How do you get a grip on a mostly helical surface where acidic side chains are mixed in with aromatic rings and leucines? Covering the oily groups is generally rewarding, but a carboxylate stripped of its water needs a new partner. That was the problem posed by our target, a large polyvalent protein-associated domain-containing protein from Bacteroides.

The target sequence, possibly a single domain: MKKEQIDWQAYRKELLSSLSNERLWSLGCPSGENFHLENIADLEDEIAAIDRGDFDMILEKHEEFPELFDDCLLSDSDFPTTISNNPGEN

The starting binder, a nanobody: QVQLQESGGGLVAAGGSLRLSCAASGNTSKLGTMGWYRQAPGKERELVASINRRGRSNYADSVKGRFTISRDNAKNTVYLAMASLKPEDTAVYYCAAARLTPGLLITLPEEEIEYWGQGTQVTVSS

Structure prediction before any mutation:
């Protein structure tokens, strides 16, 4: 999986949604108490990595599961075209 | 479209052991956390154990130290090794699975479960 194919803002949004749920669940349920906190820490680490531009950390972490990003792939319409010169070939 | 099929249930004497299997088939590439729920007669369905794609596991307090969940991602199969079985472990055991999401969540809340198996009966005689 190439980092240029991933919509990192879409992935970040999914991480935030998961983080919100994990925080809520950690308040309401003592069963499995340490796994909610582990999930929160893992989600926070990935969000921080996106914010500092360390996308390779995330790709290396999930190297075995590239399908994790299938719902966050950029399409042709998402590619920036306003900067690149179409006849430039470089 | 995933189908979950349990096997390995049955009748066992107290103190005995069983190993449940849950084979997933169909479009399994998007399966995330999987696990086992159980429901005894007259009781609510409860989480027994769950395991994420990286092999991290969670257990109900009532089964910790006696049950072990494991996962073979290549076979899309989850196992529950049950040891030191007690009559109160008698229930229908259901395999359950959630969609793969960022964060590779360890827990398996009922509202996140997308697929359920048909259930396999475990009966522990005293």
């Amino acid at each position: 999986m190439k980092k240029e194919q991933i919509d990192w803002q879409a992935y970040r949004k999914e991480l935030l949604s998961s983080l919100s749920n994990e925080r809520l669940w950690s308040l309401g349920c003592p069963s499995g108490e340490n796994f909610h906190l582990e999930n929160i820490a893992d989600l926070e680490d990935e969000i921080a990595a996106i914010d500092r531009g360390d996308f390779d950390m995330i790709l290396e972490k999930h190297e075995e599961f590239p399908e994790l990003f299938d719902d966050c792939l950029l399409s042709d319409s998402d590619f920036p075209t306003t900067i690149s010169n179409n006849p430039g070939e470089n | 479209q995933v189908q979950l099929q349990e096997s390995g249930g049955g009748l066992v004497a107290a103190g005995g052991s069983l190993r449940l299997s849950c084979a997933a088939s169909g479009n399994t590439s998007k399966l995330g956390t999987m696990g086992w729920y159980r429901q005894a007669p007259g009781k609510e369905r409860e989480l027994v154990a769950s395991i994420n794609r990286r092999g991290r596991s969670n257990y109900a307090d009532s089964v910790k130290g006696r049950f072990t969940i494991s996962r073979d991602n290549a076979k899309n199969t989850v196992y529950l090794a049950m040891a030191s079985l007690k009559p109160e472990d008698t229930a229908v055991y259901y395999c359950a699975a959630a969609r793969l999401t960022p964060g590779l969540l360890i827990t398996l809340p009922e509202e996140e479960i997308e697929y359920w198996g048909q259930g396999t009966q475990v009966t522990v005689s005293s």

Every structure and every change in binding described here was calculated, and none was measured. Numbering runs sequentially along each chain, not by an antibody scheme. All substitutions were in the nanobody's binding loops, the CDRs, and each mutant was built from the running best and compared with it.

## Mutant 1: R99K

We begin in CDR3, where R99K exchanged one positive side chain for another. The starting design could not be placed reliably on the target, so its residues had no known partners. Predicted binding was about the same, and the placement stayed uncertain.

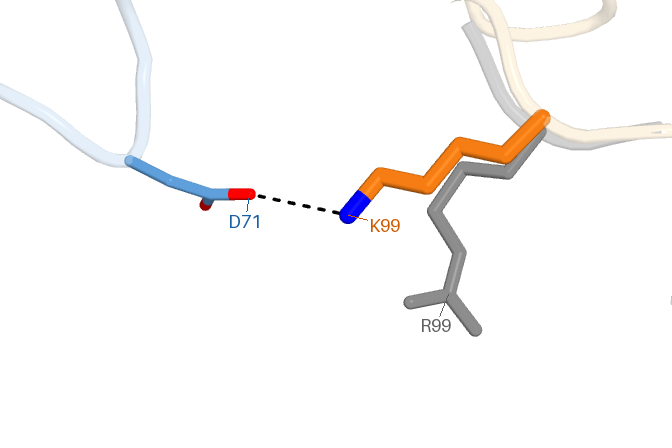
R99K beside target Asp71, with the old side chain in gray, the new one in orange and the target in blue. Throughout, dashed lines are the polar contacts of just the one model drawn; the text counts only contacts that most of the models share.

## Mutant 2: G103S+P109F

Also in CDR3, G103S+P109F replaced a flexible glycine with serine and a rigid proline with phenylalanine. The calculation showed no real preference, and there were still no dependable contacts to examine.

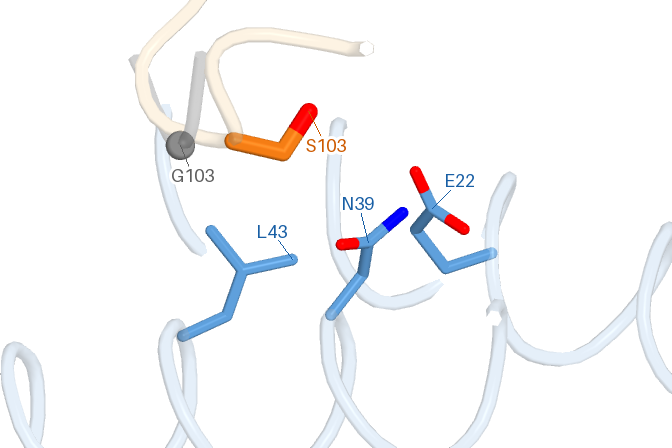
G103S with target Glu22, Asn39 and Leu43.

## Mutant 3: R54H

In CDR2, R54H traded a long cation for a shorter, mostly neutral ring. This mutant came out roughly level in the prediction, again without a settled position on the target.

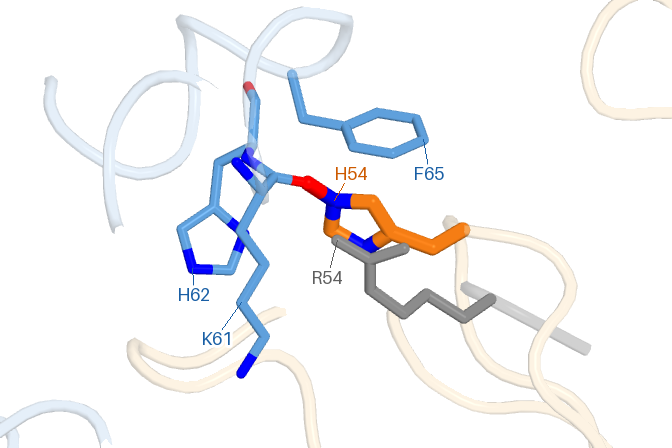
R54H with target Lys61, His62 and Phe65.

## Mutant 4: S29G+L100K

S29G+L100K removed a small polar side chain from CDR1 and put a charge in place of a CDR3 leucine. The pair was predicted to bind more weakly. With no trustworthy structure, we cannot say why.

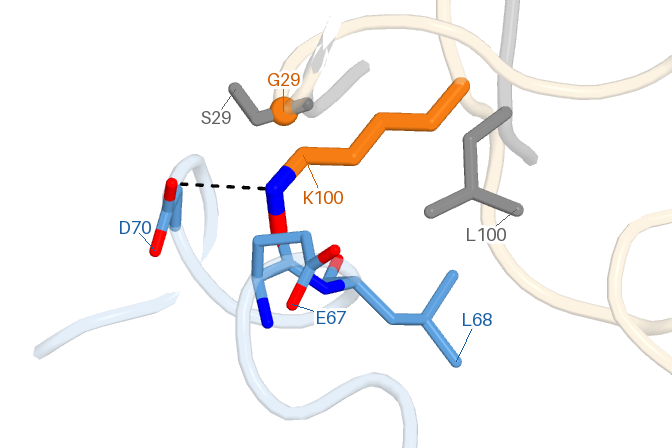
S29G+L100K with target Glu67, Leu68 and Asp70.

## Mutant 5: P102Y+G103K+L105H

P102Y+G103K+L105H made the middle of CDR3 bulkier and more polar. It was disfavored by the calculation, and its docking was too uncertain to suggest a cause.

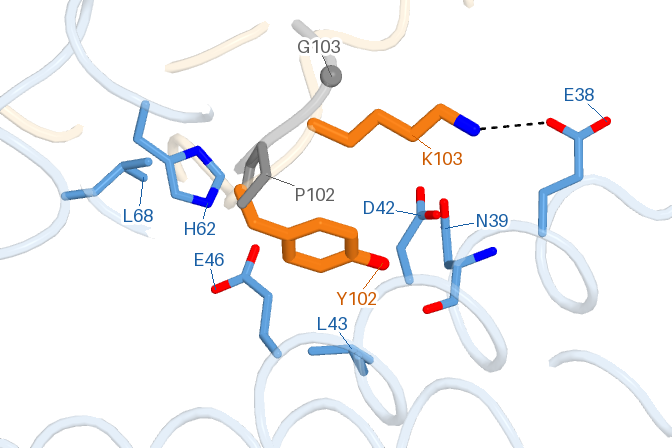
P102Y+G103K, with the old binder laid onto the new pose, near target residues including Asn39, Asp42 and Leu43.

## Mutant 6: L100Y+L104W+I106N

Three aliphatic CDR3 residues gave way to two aromatics and an amide in L100Y+L104W+I106N. This combination came out behind in the prediction, with no reliable interface to explain it.

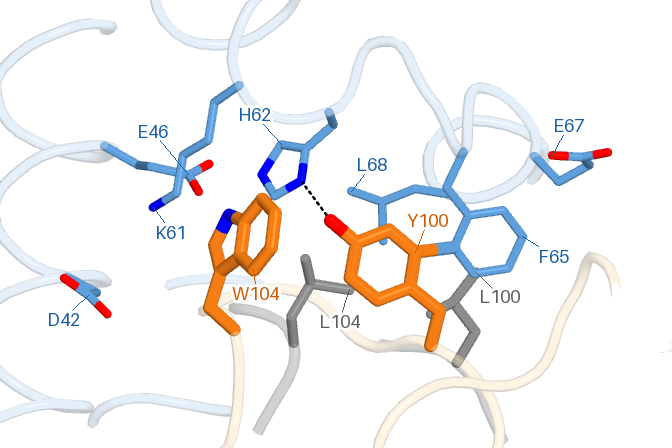
L100Y+L104W with target residues including His62, Phe65, Glu67 and Leu68.

## Mutant 7: L105V

L105V shortened a CDR3 side chain while keeping it hydrophobic. Predicted binding hardly moved and the docking remained unresolved. The starting design was still the running best.

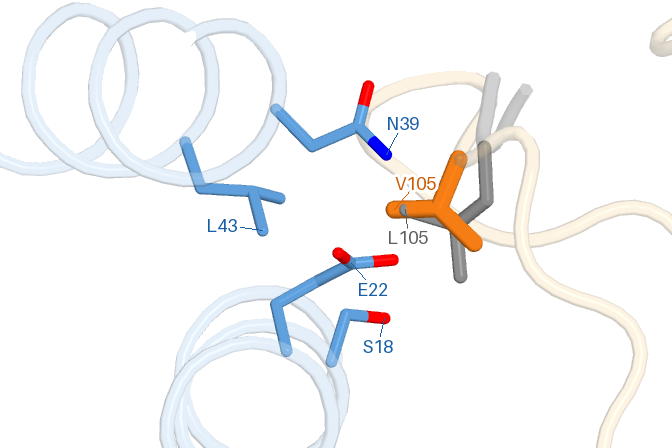
L105V with target Ser18, Glu22, Asn39 and Leu43.

## Mutant 8: S57V+L105P+E112K

S57V+L105P+E112K put a valine into CDR2, and a proline and a charge reversal into CDR3. None of the old residues had known contacts. The mutant was predicted to bind far more tightly and became the running best.

Now there was an interface to read. The binder's Val57 rested against target Phe35, Pro105 grazed target Ser18, Glu22 and Asn39, and Lys112 had no lasting partner. Valine may have supplied a hydrophobic foothold, proline may have shaped the loop, and lysine may have eased repulsion from an acidic target. They arrived together, so none can take the credit alone.

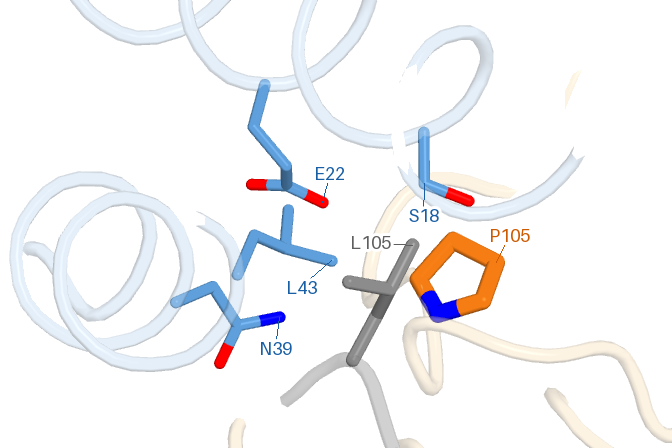
L105P with target Ser18, Glu22, Asn39 and Leu43.

## Mutant 9: G103S

G103S, now by itself, altered a CDR3 glycine that brushed target Leu15, Ser18, Asn39 and Leu43. The calculation strongly disfavored it.

The serine did make a hydrogen bond to target Glu22 and lay against Leu43. But the nanobody shifted: its Arg54 lost a hydrogen bond to target His62, and its Arg56 lost contacts with target Glu38 and Asn39, although its Lys112 reached target Trp25. One local bond apparently cost more elsewhere. Mutant 2 may have hidden that cost because it had no settled fit to disturb.

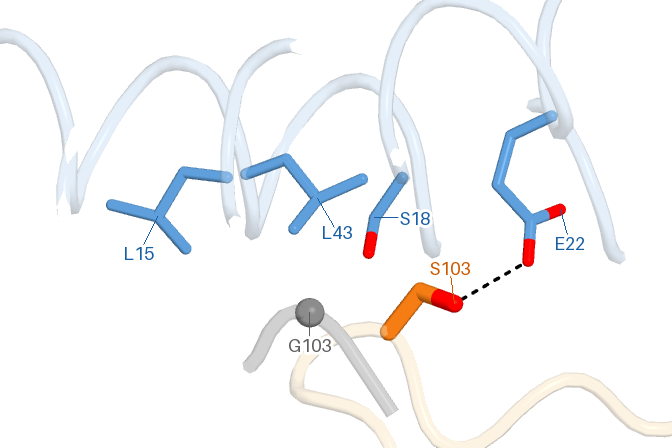
G103S with target Leu15, Ser18, Glu22 and Leu43.

## Mutant 10: R53W

R53W replaced a CDR2 arginine that leaned on target Phe65 and formed a salt bridge with Glu67. Weaker binding was predicted. Tryptophan kept the Phe65 contact but could not pair with the carboxylate, so its extra bulk seemingly brought nothing to offset the lost charge.

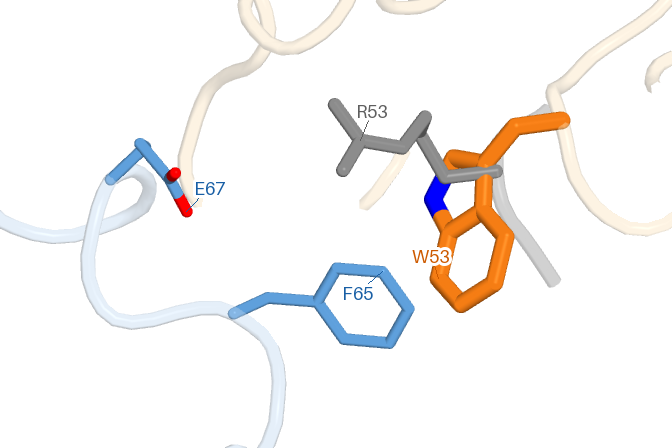
R53W with target Phe65 and Glu67.

## Mutant 11: N52T

Next door, N52T changed an asparagine that only skimmed target Asn39. It came out far behind in the prediction. Threonine made no persistent contact, the binder's Arg56 and Val57 both came away from target Phe35, and Arg56 also left target Glu38. The asparagine probably mattered by holding CDR2 in shape.

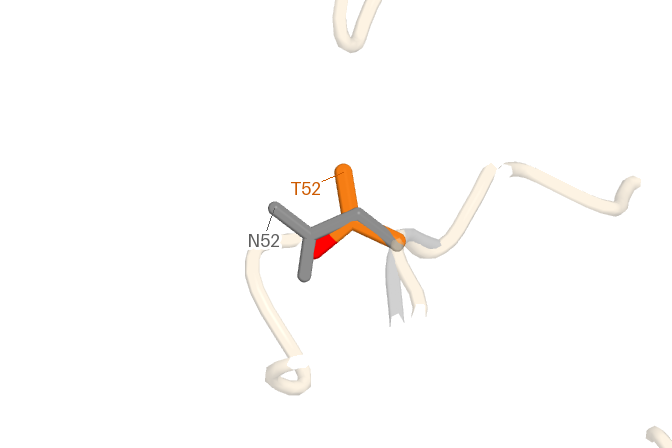
N52T, with the old binder laid onto the new pose and no target residue near enough to draw.

## Mutant 12: R99Y+L104V

R99Y+L104V changed two CDR3 residues: Arg99, which formed a salt bridge with target Asp71, and Leu104, whose backbone hydrogen-bonded to target Asn39. The mutant was predicted to bind far more weakly and could no longer be placed with confidence. Losing the charge pair could explain that, as could a beta-branched valine distorting the loop.

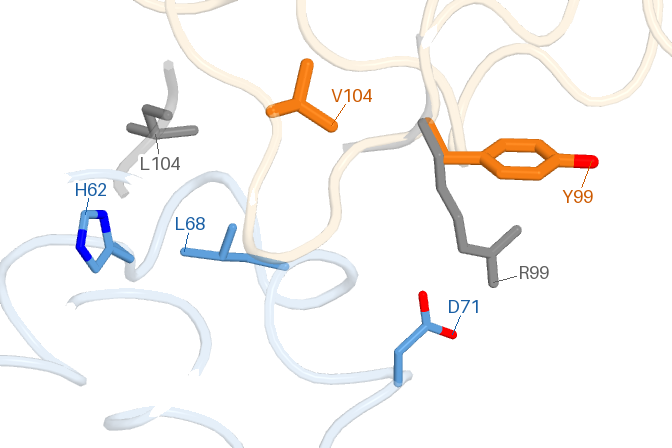
R99Y+L104V, laid onto the earlier design's pose, with target His62, Leu68 and Asp71.

## Mutant 13: P102L

P102L replaced a CDR3 proline that sat against target Tyr11 and Glu14 and made a backbone hydrogen bond to Ser18. It was heavily disfavored by the calculation, and the docking became unreliable. Leucine is hydrophobic too, so what went missing was probably proline's compact shape or its restraint on the backbone.

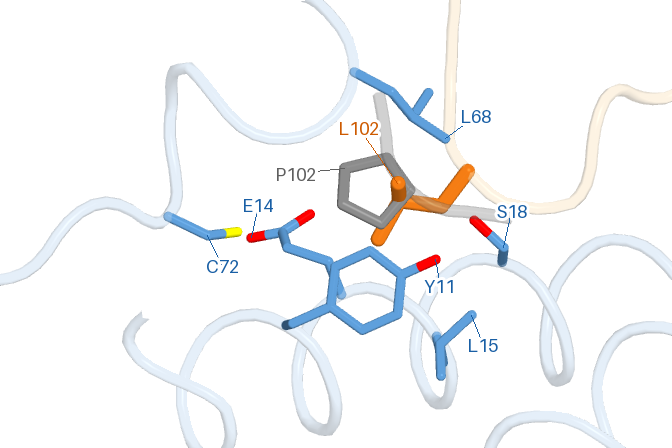
P102L with target residues including Tyr11, Glu14, Leu15 and Ser18.

## Mutant 14: N52A+L100V

N52A+L100V trimmed the CDR2 asparagine near target Asn39 and a CDR3 leucine that lay across target Glu67 and Leu68. The prediction put it far behind, with no dependable placement. Valine may have lacked the reach, but mutant 11 suggested that losing the asparagine could have been enough.

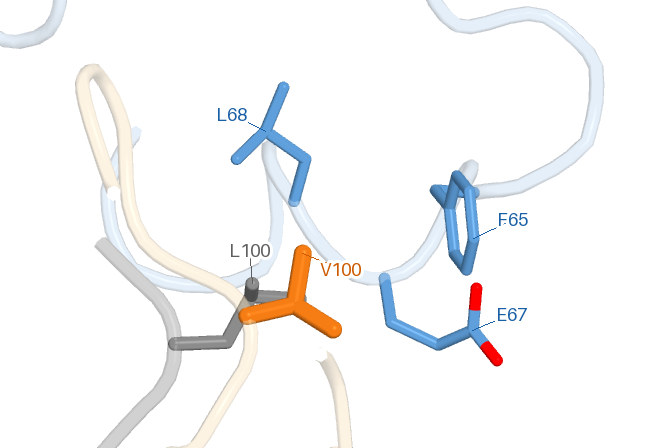
L100V with target Phe65, Glu67 and Leu68.

## Mutant 15: R99K

R99K returned, this time at an arginine pressed against target Asp71 in a salt bridge. It was favored by the calculation and was carried forward in the running best.

Lysine kept the salt bridge. Elsewhere, the binder's framework Leu47 met target Trp25, and its Thr107 traded a hydrogen bond to target Asn21 for close contact with Asn21 and Glu22, while its Arg56 left target Phe35. The smaller cation may have let the interface settle differently. Notice that the same substitution had made no evident difference in the starting design.

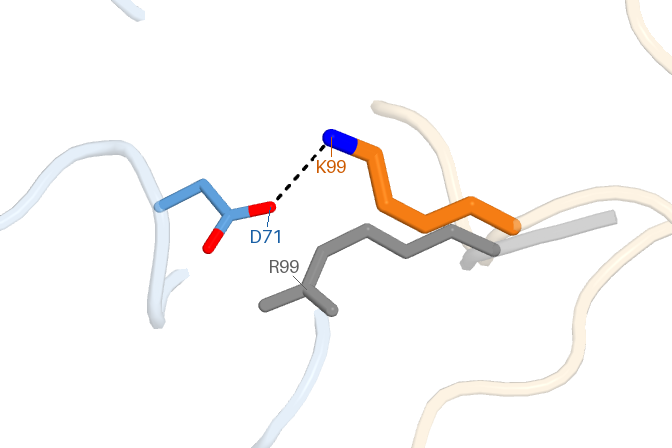
R99K with target Asp71.

## Mutant 16: I106G

I106G removed a CDR3 side chain nestled against target Phe35 and His36, at a position whose backbone hydrogen-bonded to target Glu22. Much weaker binding was predicted.

Glycine made only glancing contact with target Glu22 and Asn39. Other contacts rearranged, with the binder's Leu104 reaching target His62 and Phe65, but that apparently could not replace isoleucine's cover over the aromatic patch.

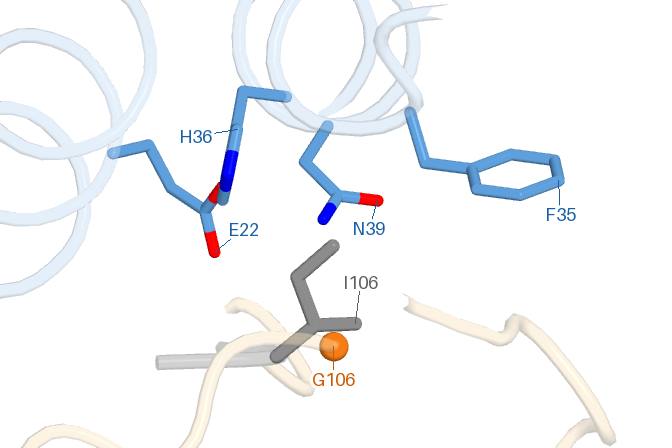
I106G with target Glu22, Phe35, His36 and Asn39.

## Mutant 17: G103L

G103L put a large hydrophobic side chain on the CDR3 glycine that lightly touched target Leu15, Ser18 and Leu43. The mutant fell far behind in the prediction and lost its defined placement. Since serine had also been costly in the docked design, this spot probably lacked room or required a backbone shape suited to glycine.

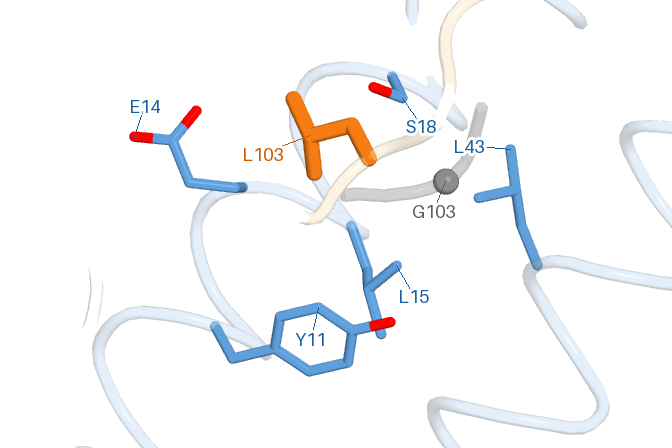
G103L with target residues including Leu15, Ser18 and Leu43.

## Mutant 18: R53A+T107S

R53A+T107S shortened two side chains. In CDR2, Arg53 had touched target Phe65 and paired with Glu67; in CDR3, Thr107 had rested on target Asn21, Glu22 and Trp25. The pair came out ahead in the prediction and became the running best.

Ala53 kept the Phe65 contact without the salt bridge, and Ser107 hydrogen-bonded to target Glu22 through both backbone and side chain. The binder's Ser29, Arg56 and Asn58 gained contacts with target Glu67, Phe35 and His36, respectively, while its Asp61 left target Pro30. Tryptophan had also lost that salt bridge, so either a small residue fitted better at 53 or Ser107 paid for the loss. The two substitutions were never separated.

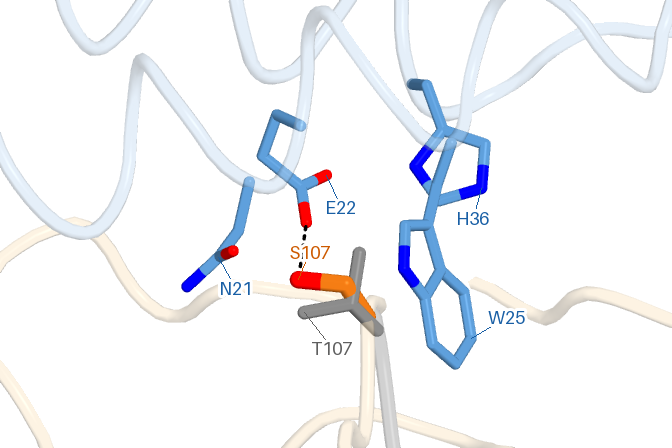
T107S with target Asn21, Glu22, Trp25 and His36.

## What this target wants

The best design overall carried R53A+S57V+R99K+L105P+T107S+E112K. It was predicted to bind far more tightly than the start, with a confidently modelled interface.

Its sequence: QVQLQESGGGLVAAGGSLRLSCAASGNTSKLGTMGWYRQAPGKERELVASINARGRVNYADSVKGRFTISRDNAKNTVYLAMASLKPEDTAVYYCAAAKLTPGLPISLPEEKIEYWGQGTQVTVSS

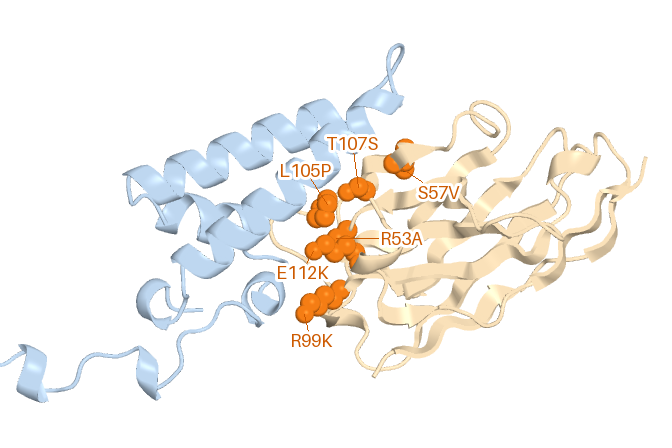
The final complex, with the target in pale blue, the binder in pale orange and side chains that differ from the start as orange spheres.

The predictions favor a closely fitting CDR3. That means proline at 102 against target Tyr11, glycine at 103, and a substantial hydrophobic side chain at 106 over target Phe35 and His36. The modelled loop also sets Leu100 on target Phe65 and Leu68, and Pro105 and Ser107 by target Glu22, though none of these was established in isolation.

Around that loop, the predictions favor positive partners for the acids: lysine at 99 for target Asp71 and, judging by the contacts, arginines at 54 and 56 for target Glu64 and Asp42. In CDR2 they also favor keeping Asn52, with small hydrophobic residues at 53 and 57 meeting target Phe65 and Phe35 in the best combination.

They disfavor side chains at 103, leucine at 102, tryptophan at 53, stripping position 106 and replacing Asn52. Be wary of treating a lightly touching residue as free to change, because it may be holding its neighbors in place.